A phenylalanine in a helix near the start of the chain stands out among the leucines, valines and alanines of this site on the target, an alkyl hydroperoxide reductase from Betaproteobacteria. The binder is a 116-residue nanobody. All structures and binding changes here are computed predictions, not observations.

Target sequence: MLAASAFKGKPLLLNFWATWCPPCVEELPLIDNFFLQNKAKGWQVLALAVDQAAPVTRFLTQSPLSFSVALAGFPGVEVSKSLGNSSGALPFTVVFGSSGHVLHRKMGKLTADDLGVWVSLPV

Starting binder: QLQLVESGGGLVQAGGSMRLSCAASGTAFILYMGWHRQAPGKQRELVAKIDFFGTEYDDSVKGRFTISRDNTKNTVYLQMNSLKVEDTAVYYCAALSVSGGLILYWGQGTQVTVSS

Backbone model:
């Protein structure tokens, strides 16, 4: 029998984006600054591209990021919906706390205020 | 849900090699996969993991074990070389996935016994 266990770890900001999504691209520098300022506190950042490998690779070559980016492809829409993105629209951001539970969600473009509030709250 | 099936364990002589594999099936998106082991009388400990940030190894296996992943099959492998009696343990596959939260899944384990 396989058993699932709740994750115990560090806070994770998971961002869903695509190269063809202008507001997604516009918010990436804000997320990059957030990561650089908070990684020493244990914050992790992962961006999941709802996109194809070639355009993502070209984008990252021209505009490198300090956090990890992974290709989720078309299935990334279903993952985002399972996390509360009912529309499936991009961008979508979710924060998981140290227990693995969702602490915060944002449909649409992030602001510096969003990130400022989230980092100030318990994780 | 996610299910993990390990294979490849068994009996091997010290100095020998063995390859474990773990296939993940289900609809969950997998953030990382890895191997833990539990020797008799000891707590389960990380052996190796592979995620989007790279690979990590326990110091006791560095240079002898190699983790790799085939993303097209959602399968992770552990190549174990220069095996020592101290490597005897039940080896568990683990996967961290997204399913309404972050959930760590475990396989049932496969016994690796290294004889002198």
């Amino acid at each position: 029998m396989l058993a699932a266990s709740a994750f115990k770890g560090k806070p994770l900001l998971l961002n869903f984006w695509a190269t063809w999504c202008p507001p997604c691209v516009e918010e990436l520098p804000l997320i990059d600054n957030f990561f650089l300022q908070n990684k020493a506190k244990g914050w992790q950042v992962l961006a999941l591209a709802v996109d194809q490998a070639a355009p993502v690779t070209r984008f990252l070559t021209q505009s490198p990021l300090s956090f990890s980016v992974a290709l989720a492809g078309f299935p990334g829409v279903e993952v985002s919906k399972s996390l509360g993105n009912s529309s499936g629209a991009l961008p979508f951001t979710v924060v998981f706390g140290s227990s693995g539970h969702v602490l915060h969600r944002k449909m649409g473009k992030l602001t510096a205020d969003d990130l400022g509030v989230w980092v100030s709250l318990p994780v | 849900q996610l299910q993990l099936v390990e294979s490849g364990g068994g009996l091997v002589q010290a100095g020998g090699s063995m390859r474990l594999s773990c296939a993940a099936s289900g609809t969950a998106f997998i953030l990382y996969m890895g191997w833990h082991r539990q020797a008799p009388g000891k707590q389960r400990e990380l052996v190796a993991k592979i995620d989007f940030f790279g690979t990590e190894y326990d110091d006791s296996v560095k240079g002898r074990f190699t983790i790799s992943r085939d993303n097209t099959k959602n399968t992770v492998y552990l190549q174990m070389n220069s095996l020592k009696v101290e490597d005897t343990a039940v080896y568990y596959c683990a996967a961290l996935s997204v399913s309404g939260g972050l959930i760590l899944y475990w396989g049932q384990g496969t016994q690796v016994t290294v004889s002198s």

Numbering runs sequentially along each chain, not by an antibody scheme. Every change is made in the binder, on the best design so far, called the incumbent.

Problem: If we swap in L96Y in CDR3, does the binder hold the target any differently?

Solution: Yes, it is predicted to lose hold. The leucine rests against target F7, while the tyrosine design cannot be placed reliably. Its hydroxyl may suit this nonpolar spot poorly.

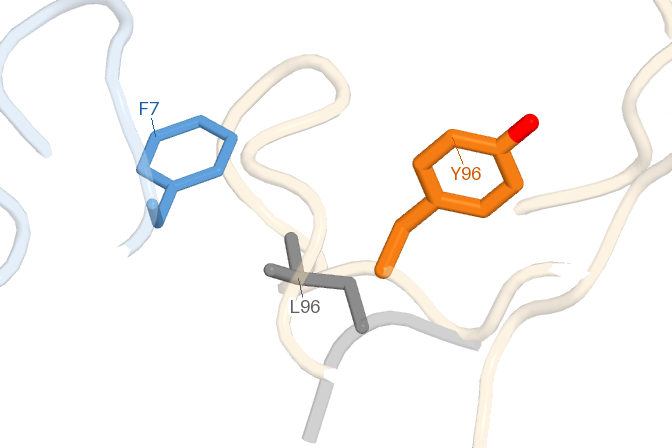
L96Y is laid onto the earlier pose beside target F7, with the old side chain gray, the new one orange and the target blue. Each close-up shows one of several predicted models, with close polar atoms joined by dashes; a bond that most other predictions lack is treated as absent in the text.

Problem: What is the binding outcome of G101W with L104W, both in CDR3?

Solution: Predicted binding is impaired. Binder G101 grazes target L83, F96 and G100, and binder L104 makes a backbone hydrogen bond with target S5. With two bulky tryptophans no dependable pose emerges, and neither can be blamed alone.

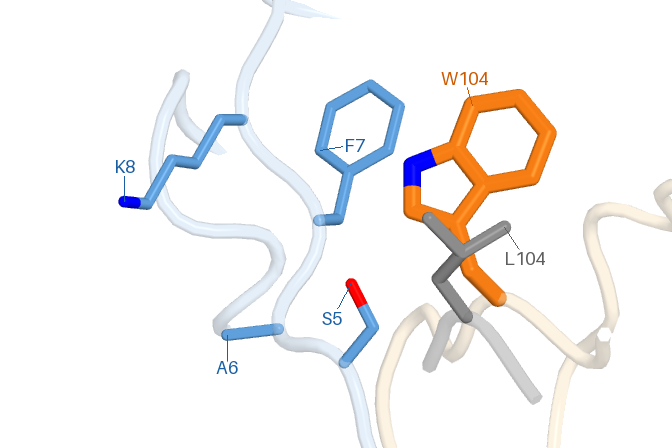
L104W is shown with target S5, A6, F7 and K8.

Problem: If we introduce L102A in CDR3, should we expect improvement?

Solution: No, expect a decline. The leucine lies against target F7, F96 and G100, with backbone hydrogen bonds to F7 and G100. The alanine design's placement is uncertain, but a methyl group probably fills too little of this space.

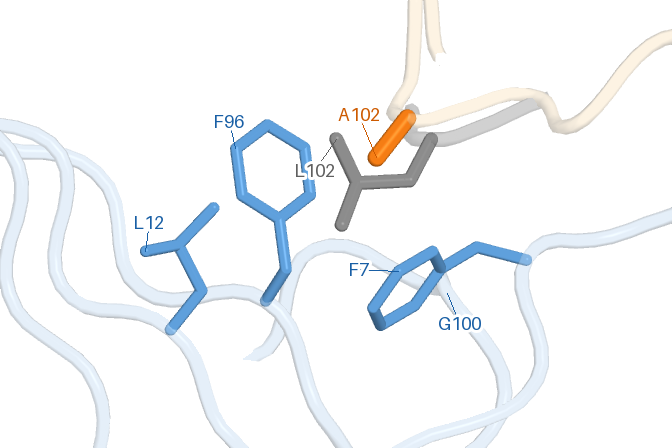
L102A is shown with target F7, L12, F96 and G100.

Problem: Do L31I in CDR1 and S99T in CDR3 alter the binder's hold?

Solution: Yes, it is predicted to hold far better, and this design becomes the incumbent. Binder I31 settles against target L46, which leucine only brushes, and T99 lightly meets target V79 and S82. The pose shifts: binder V98 moves from target V79 to L14, and binder G100 bonds through its backbone to target S82, though binder Q3 and F29 each lose a contact. The two beta-branched side chains may seat the loops better, but their effects cannot be separated.

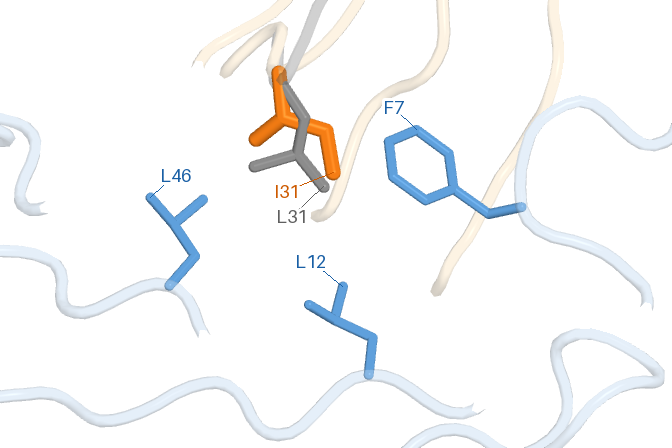
L31I is shown with target F7, L12 and L46.

Problem: How does binding fare with G101W and L102H?

Solution: It is greatly impaired in the model. Histidine keeps the leucine's contact with target G100 but loses target F7 and F96, and tryptophan adds only glancing contacts. The binder shifts, giving up I31's contact with target L46 and the bond to target S82. A polar ring may be a poor partner for the two phenylalanines.

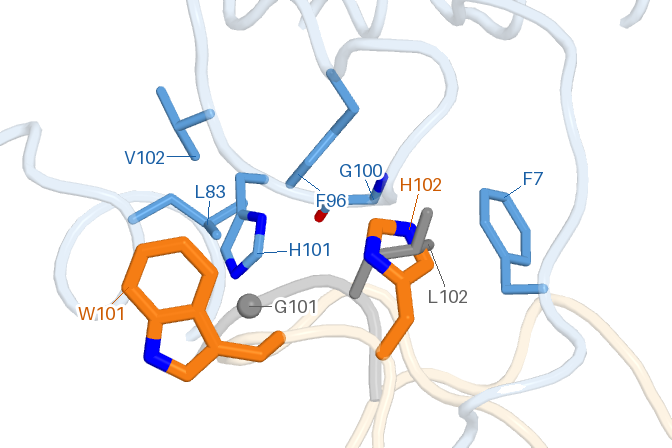
L102H and G101W are shown with target F7, L83, F96, G100 and H101.

Problem: Should we expect F53W in CDR2, together with G101L, to improve the binder?

Solution: No, expect a steep decline. Binder F53 covers target strand residues Q44, V45, L46 and S68. Both changes add bulk, so crowding is plausible, but there is no trustworthy pose to confirm it.

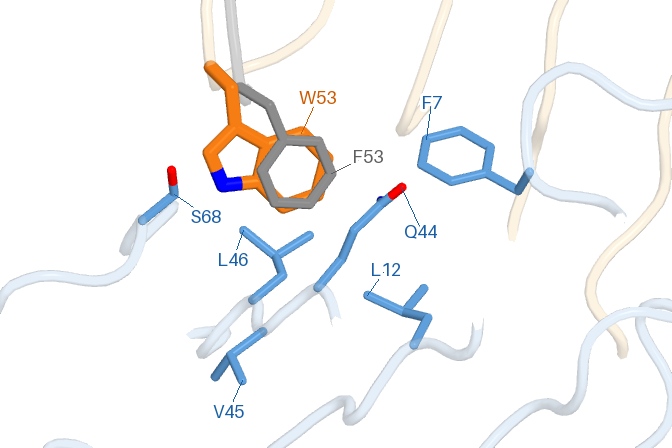
F53W is laid onto the earlier pose near target Q44, V45, L46 and S68.

Problem: With T99S and L104R swapped in, does the binder hold on differently?

Solution: Yes, its predicted hold is far weaker. Serine loses the threonine's light contacts, while arginine reaches target F7 and makes a backbone bond with target S5. The pose shifts, and despite some new contacts, binder F52 leaves target L46 and S68 and binder F29 leaves target L48. These losses along the strands may outweigh the gains.

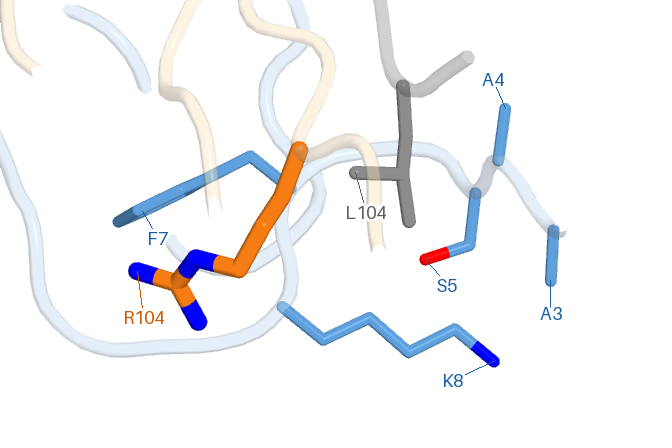
L104R is shown with target A3, S5 and F7.

Problem: How would we characterise binding after L96V and G100L in CDR3?

Solution: As impaired, by prediction. The shorter valine only skims target A6 and F7. Binder L100 keeps the backbone bond to target S82 and also leans on it, and binder K49 gains a bond to target A6. Looser contact with target F7 may cost more than these additions return.

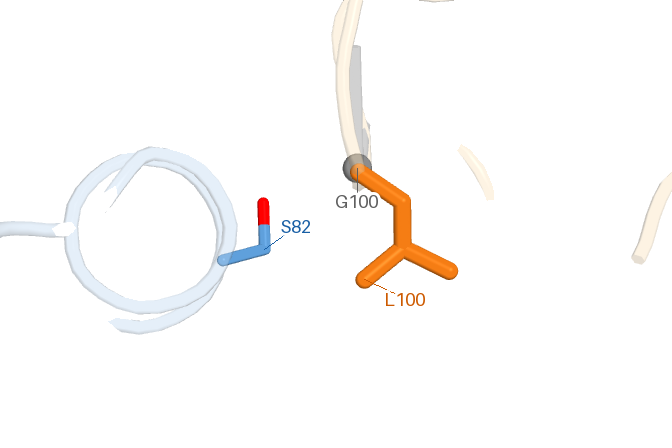
G100L is shown with target S82.

Problem: If we introduce F53W and L102T, is improvement expected?

Solution: No, expect a large decline. Tryptophan meets target L12 and Q44 but abandons V45, L46 and S68. Threonine bonds to the backbone of target G100 yet loses target F7, and binder I31 comes off target L46. One hydrogen bond seems poor compensation for so much nonpolar contact.

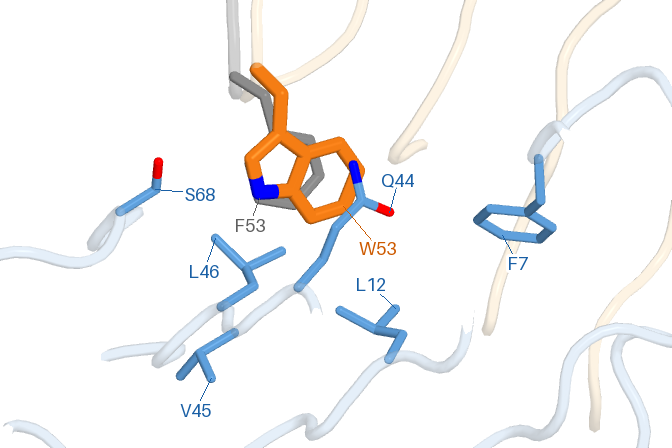
F53W is shown with target L12, Q44, V45, L46 and S68.

Problem: Does the hold differ with Y32I in CDR1 and G101W?

Solution: Yes, it is predicted to fall sharply. Binder Y32 only grazes target A6, and the new design has no reliable placement, so contacts do not explain the result. Tryptophan at binder position 101 is again a suspect, though it is not tested alone.

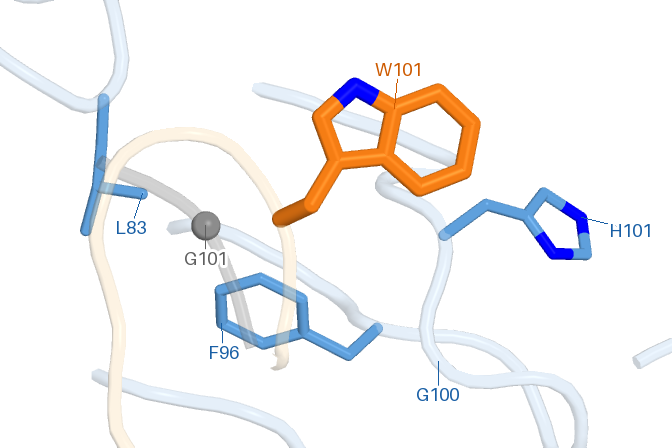
G101W is shown with target L83, F96, G100 and H101.

Problem: What is the binding outcome of V98N in CDR3?

Solution: Computed binding is severely impaired. The valine sits against target L14, and the asparagine design finds no convincing pose. An amide probably pays to shed water here without finding hydrogen-bond partners.

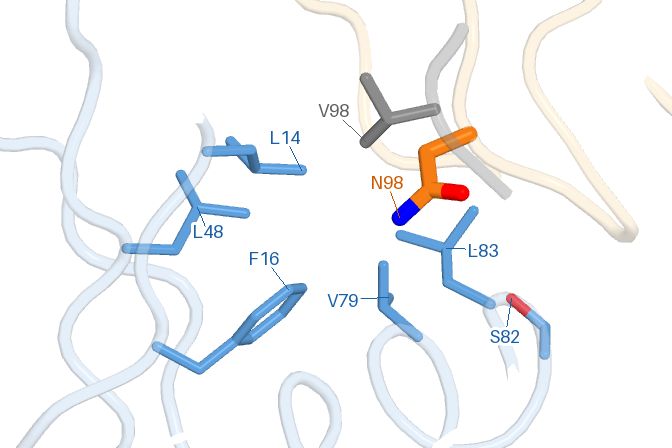
V98N is laid onto the earlier pose near target L14, F16, L48 and V79.

Problem: Should we expect V98L to improve the binder?

Solution: No, expect a large decline. Leucine still touches target L14, and binder F29 gains target V79, but binder I31 loses target L46 and binder F52 loses its backbone bond to target S68. The longer side chain may unseat the other loops, suggesting that shape matters here as well as greasiness.

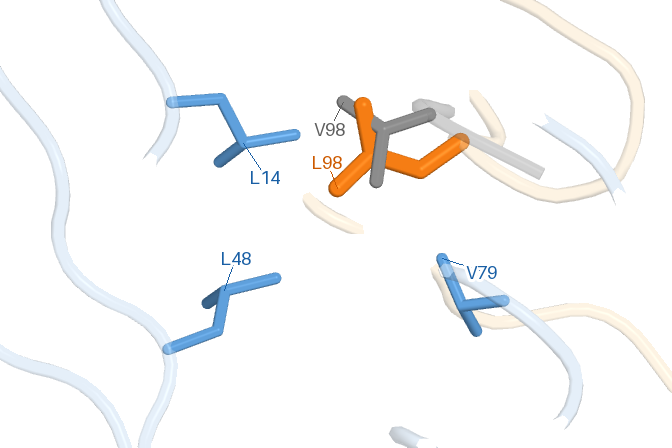
V98L is shown with target L14, L48 and V79.

Problem: If we swap L102A into the present incumbent, does it hold any differently?

Solution: Yes, it loses hold in the prediction. Alanine retains target F96 and G100 but cannot reach target F7. Binder F29 gains target V79, apparently too little to make up for it.

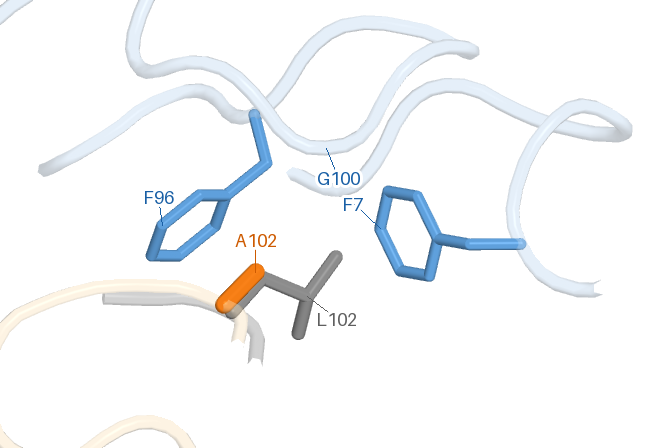
L102A is shown with target F7, F96 and G100.

Problem: How does binding fare with L104G?

Solution: Predicted binding improves, and the change joins the incumbent. The leucine only brushes target A3 and S5, and glycine makes no lasting contact, while binder F29 gains target V79. Removing a little-used side chain may let CDR3 relax, although the local contacts offer no direct explanation.

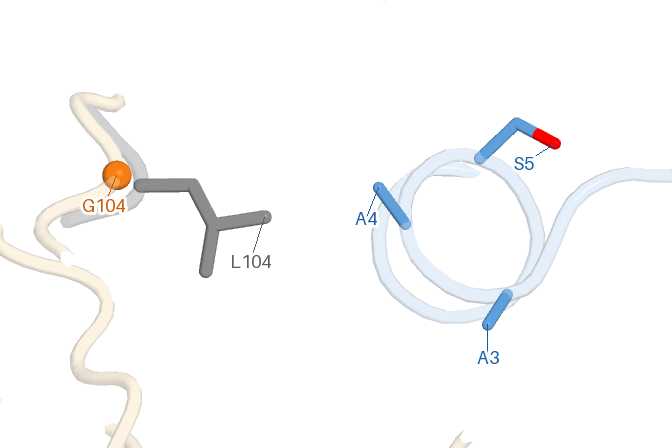
L104G is shown with target A3, A4 and S5.

Problem: If we introduce Y32S and L96F, should we expect improvement?

Solution: Yes, improvement is expected, and both changes are carried forward. Binder L96 by now only grazes target K8, whereas phenylalanine nestles among target L2, A4, A6 and F7. Serine keeps the tyrosine's contact with target F7, which also gains binder I31 against it and a hydrogen bond from binder K49 to its backbone. The nonpolar ring may fill room freed by the smaller serine, but neither change is isolated.

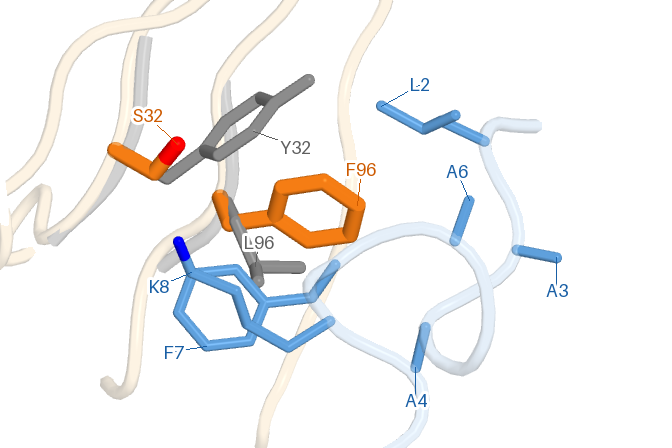
L96F and Y32S are shown with target L2, A4, A6, F7 and K8.

Problem: Do T99N and G101Y alter the binder's hold?

Solution: Yes, the modelled hold is far weaker. Asparagine merely skims target S82, and tyrosine engages target L83 and F96 no more closely than glycine does. Binder V98 and I103 gain contacts, but binder I31 loses target F7 and L46, and binder F29 loses target L71. CDR3 seems to adjust at the expense of CDR1.

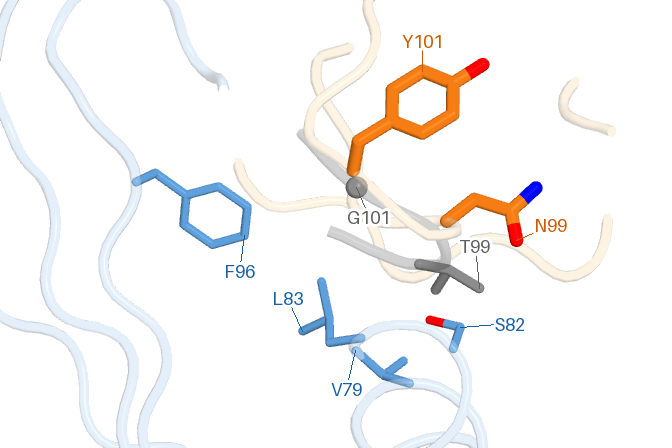
G101Y and T99N are shown with target V79, S82, L83 and F96.

Problem: What is the binding outcome of Y105Q in CDR3?

Solution: Binding is predicted to be impaired. Tyrosine lightly touches target L2, and glutamine is similarly loose against target M1 and L2. Binder F29 loses target L71, so the effect may be indirect, with the ring helping to support the loops.

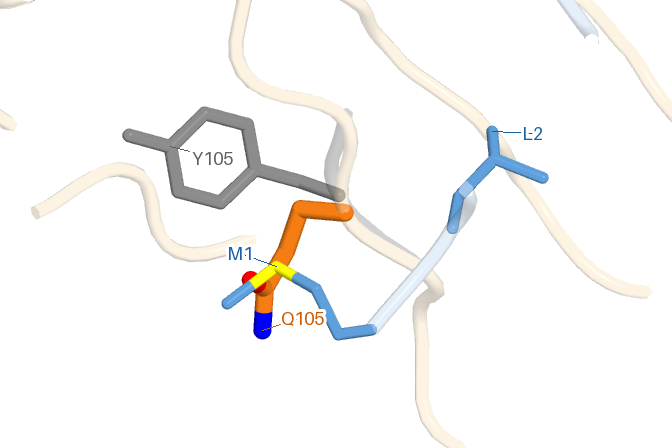
Y105Q is shown with target M1 and L2.

Problem: Should we expect the binder to improve with F96L and V98I?

Solution: No, expect a decline. Leucine keeps target F7 but gives up L2, A4 and A6, while isoleucine keeps target L14 and trades target F96 for V79. Binder A94 now meets target F7, but binder I31 and K49 lose it. This fits a preference for phenylalanine at binder position 96, though the larger residue at 98 may contribute.

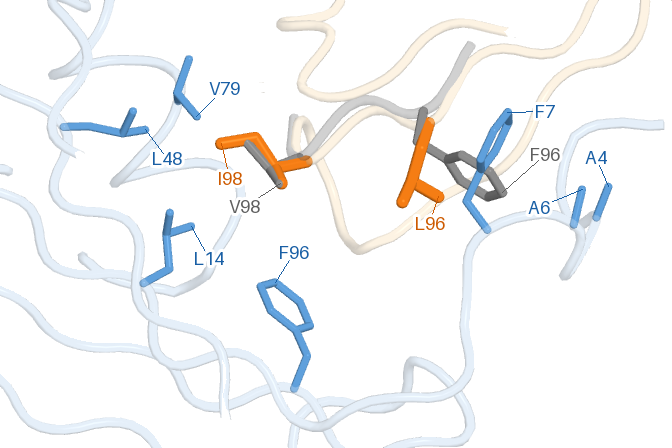
V98I and F96L are shown with target A4, A6, F7, L14, V79 and F96.

Problem: If we swap in T99V and G100D, does the binder hold on differently?

Solution: Yes, it is predicted to hold far less well. Valine brushes target V79 and S82 as threonine does, and aspartate keeps the backbone bond to target S82. Farther away, binder F29 loses target L71 and V79, and binder I31 loses target F7. The missing hydroxyl, the new charge or the loss of glycine's flexibility could each be responsible.

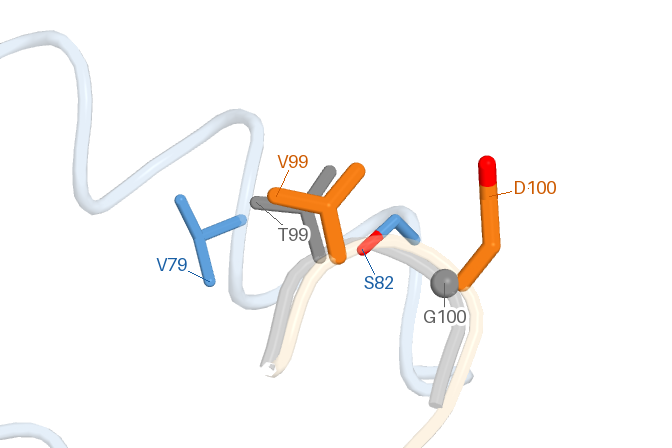
G100D and T99V are shown with target V79 and S82.

The best design overall carries L31I, Y32S, L96F, S99T and L104G. It is predicted to bind far better than the start, with a confidently modelled interface.

Final binder: QLQLVESGGGLVQAGGSMRLSCAASGTAFIISMGWHRQAPGKQRELVAKIDFFGTEYDDSVKGRFTISRDNTKNTVYLQMNSLKVEDTAVYYCAAFSVTGGLIGYWGQGTQVTVSS

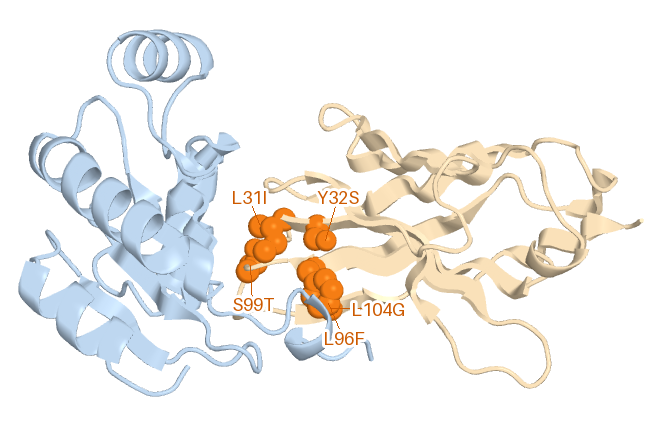
The final complex is shown with the target pale blue, the binder pale orange and the side chains that differ from the start as orange spheres.

The predictions favor a binder that surrounds target F7 with well-fitted, mostly nonpolar side chains: isoleucine at 31, leucine at 102, and phenylalanine at 96 paired with a small serine at 32. Binder F29, F52 and F53 cover the target's strands, and a compact valine at 98 meets target L14. Polar links complete the interface, from the backbones of binder F52 and G100 to target S68 and S82, from binder K49 to the backbone of target F7, and through a salt bridge between binder D51 and target K8.

Elsewhere in CDR3, the predictions favor threonine at 99, tyrosine at 105 and glycine at 100, 101 and 104. They argue against asparagine or leucine at 98 and against trimming binder L102. Tryptophan at 53 and larger residues at 100 or 101 also look best avoided, though that evidence comes only from paired changes. On this target, a new contact is seldom predicted to pay if it pulls CDR1 or CDR2 away from the strands.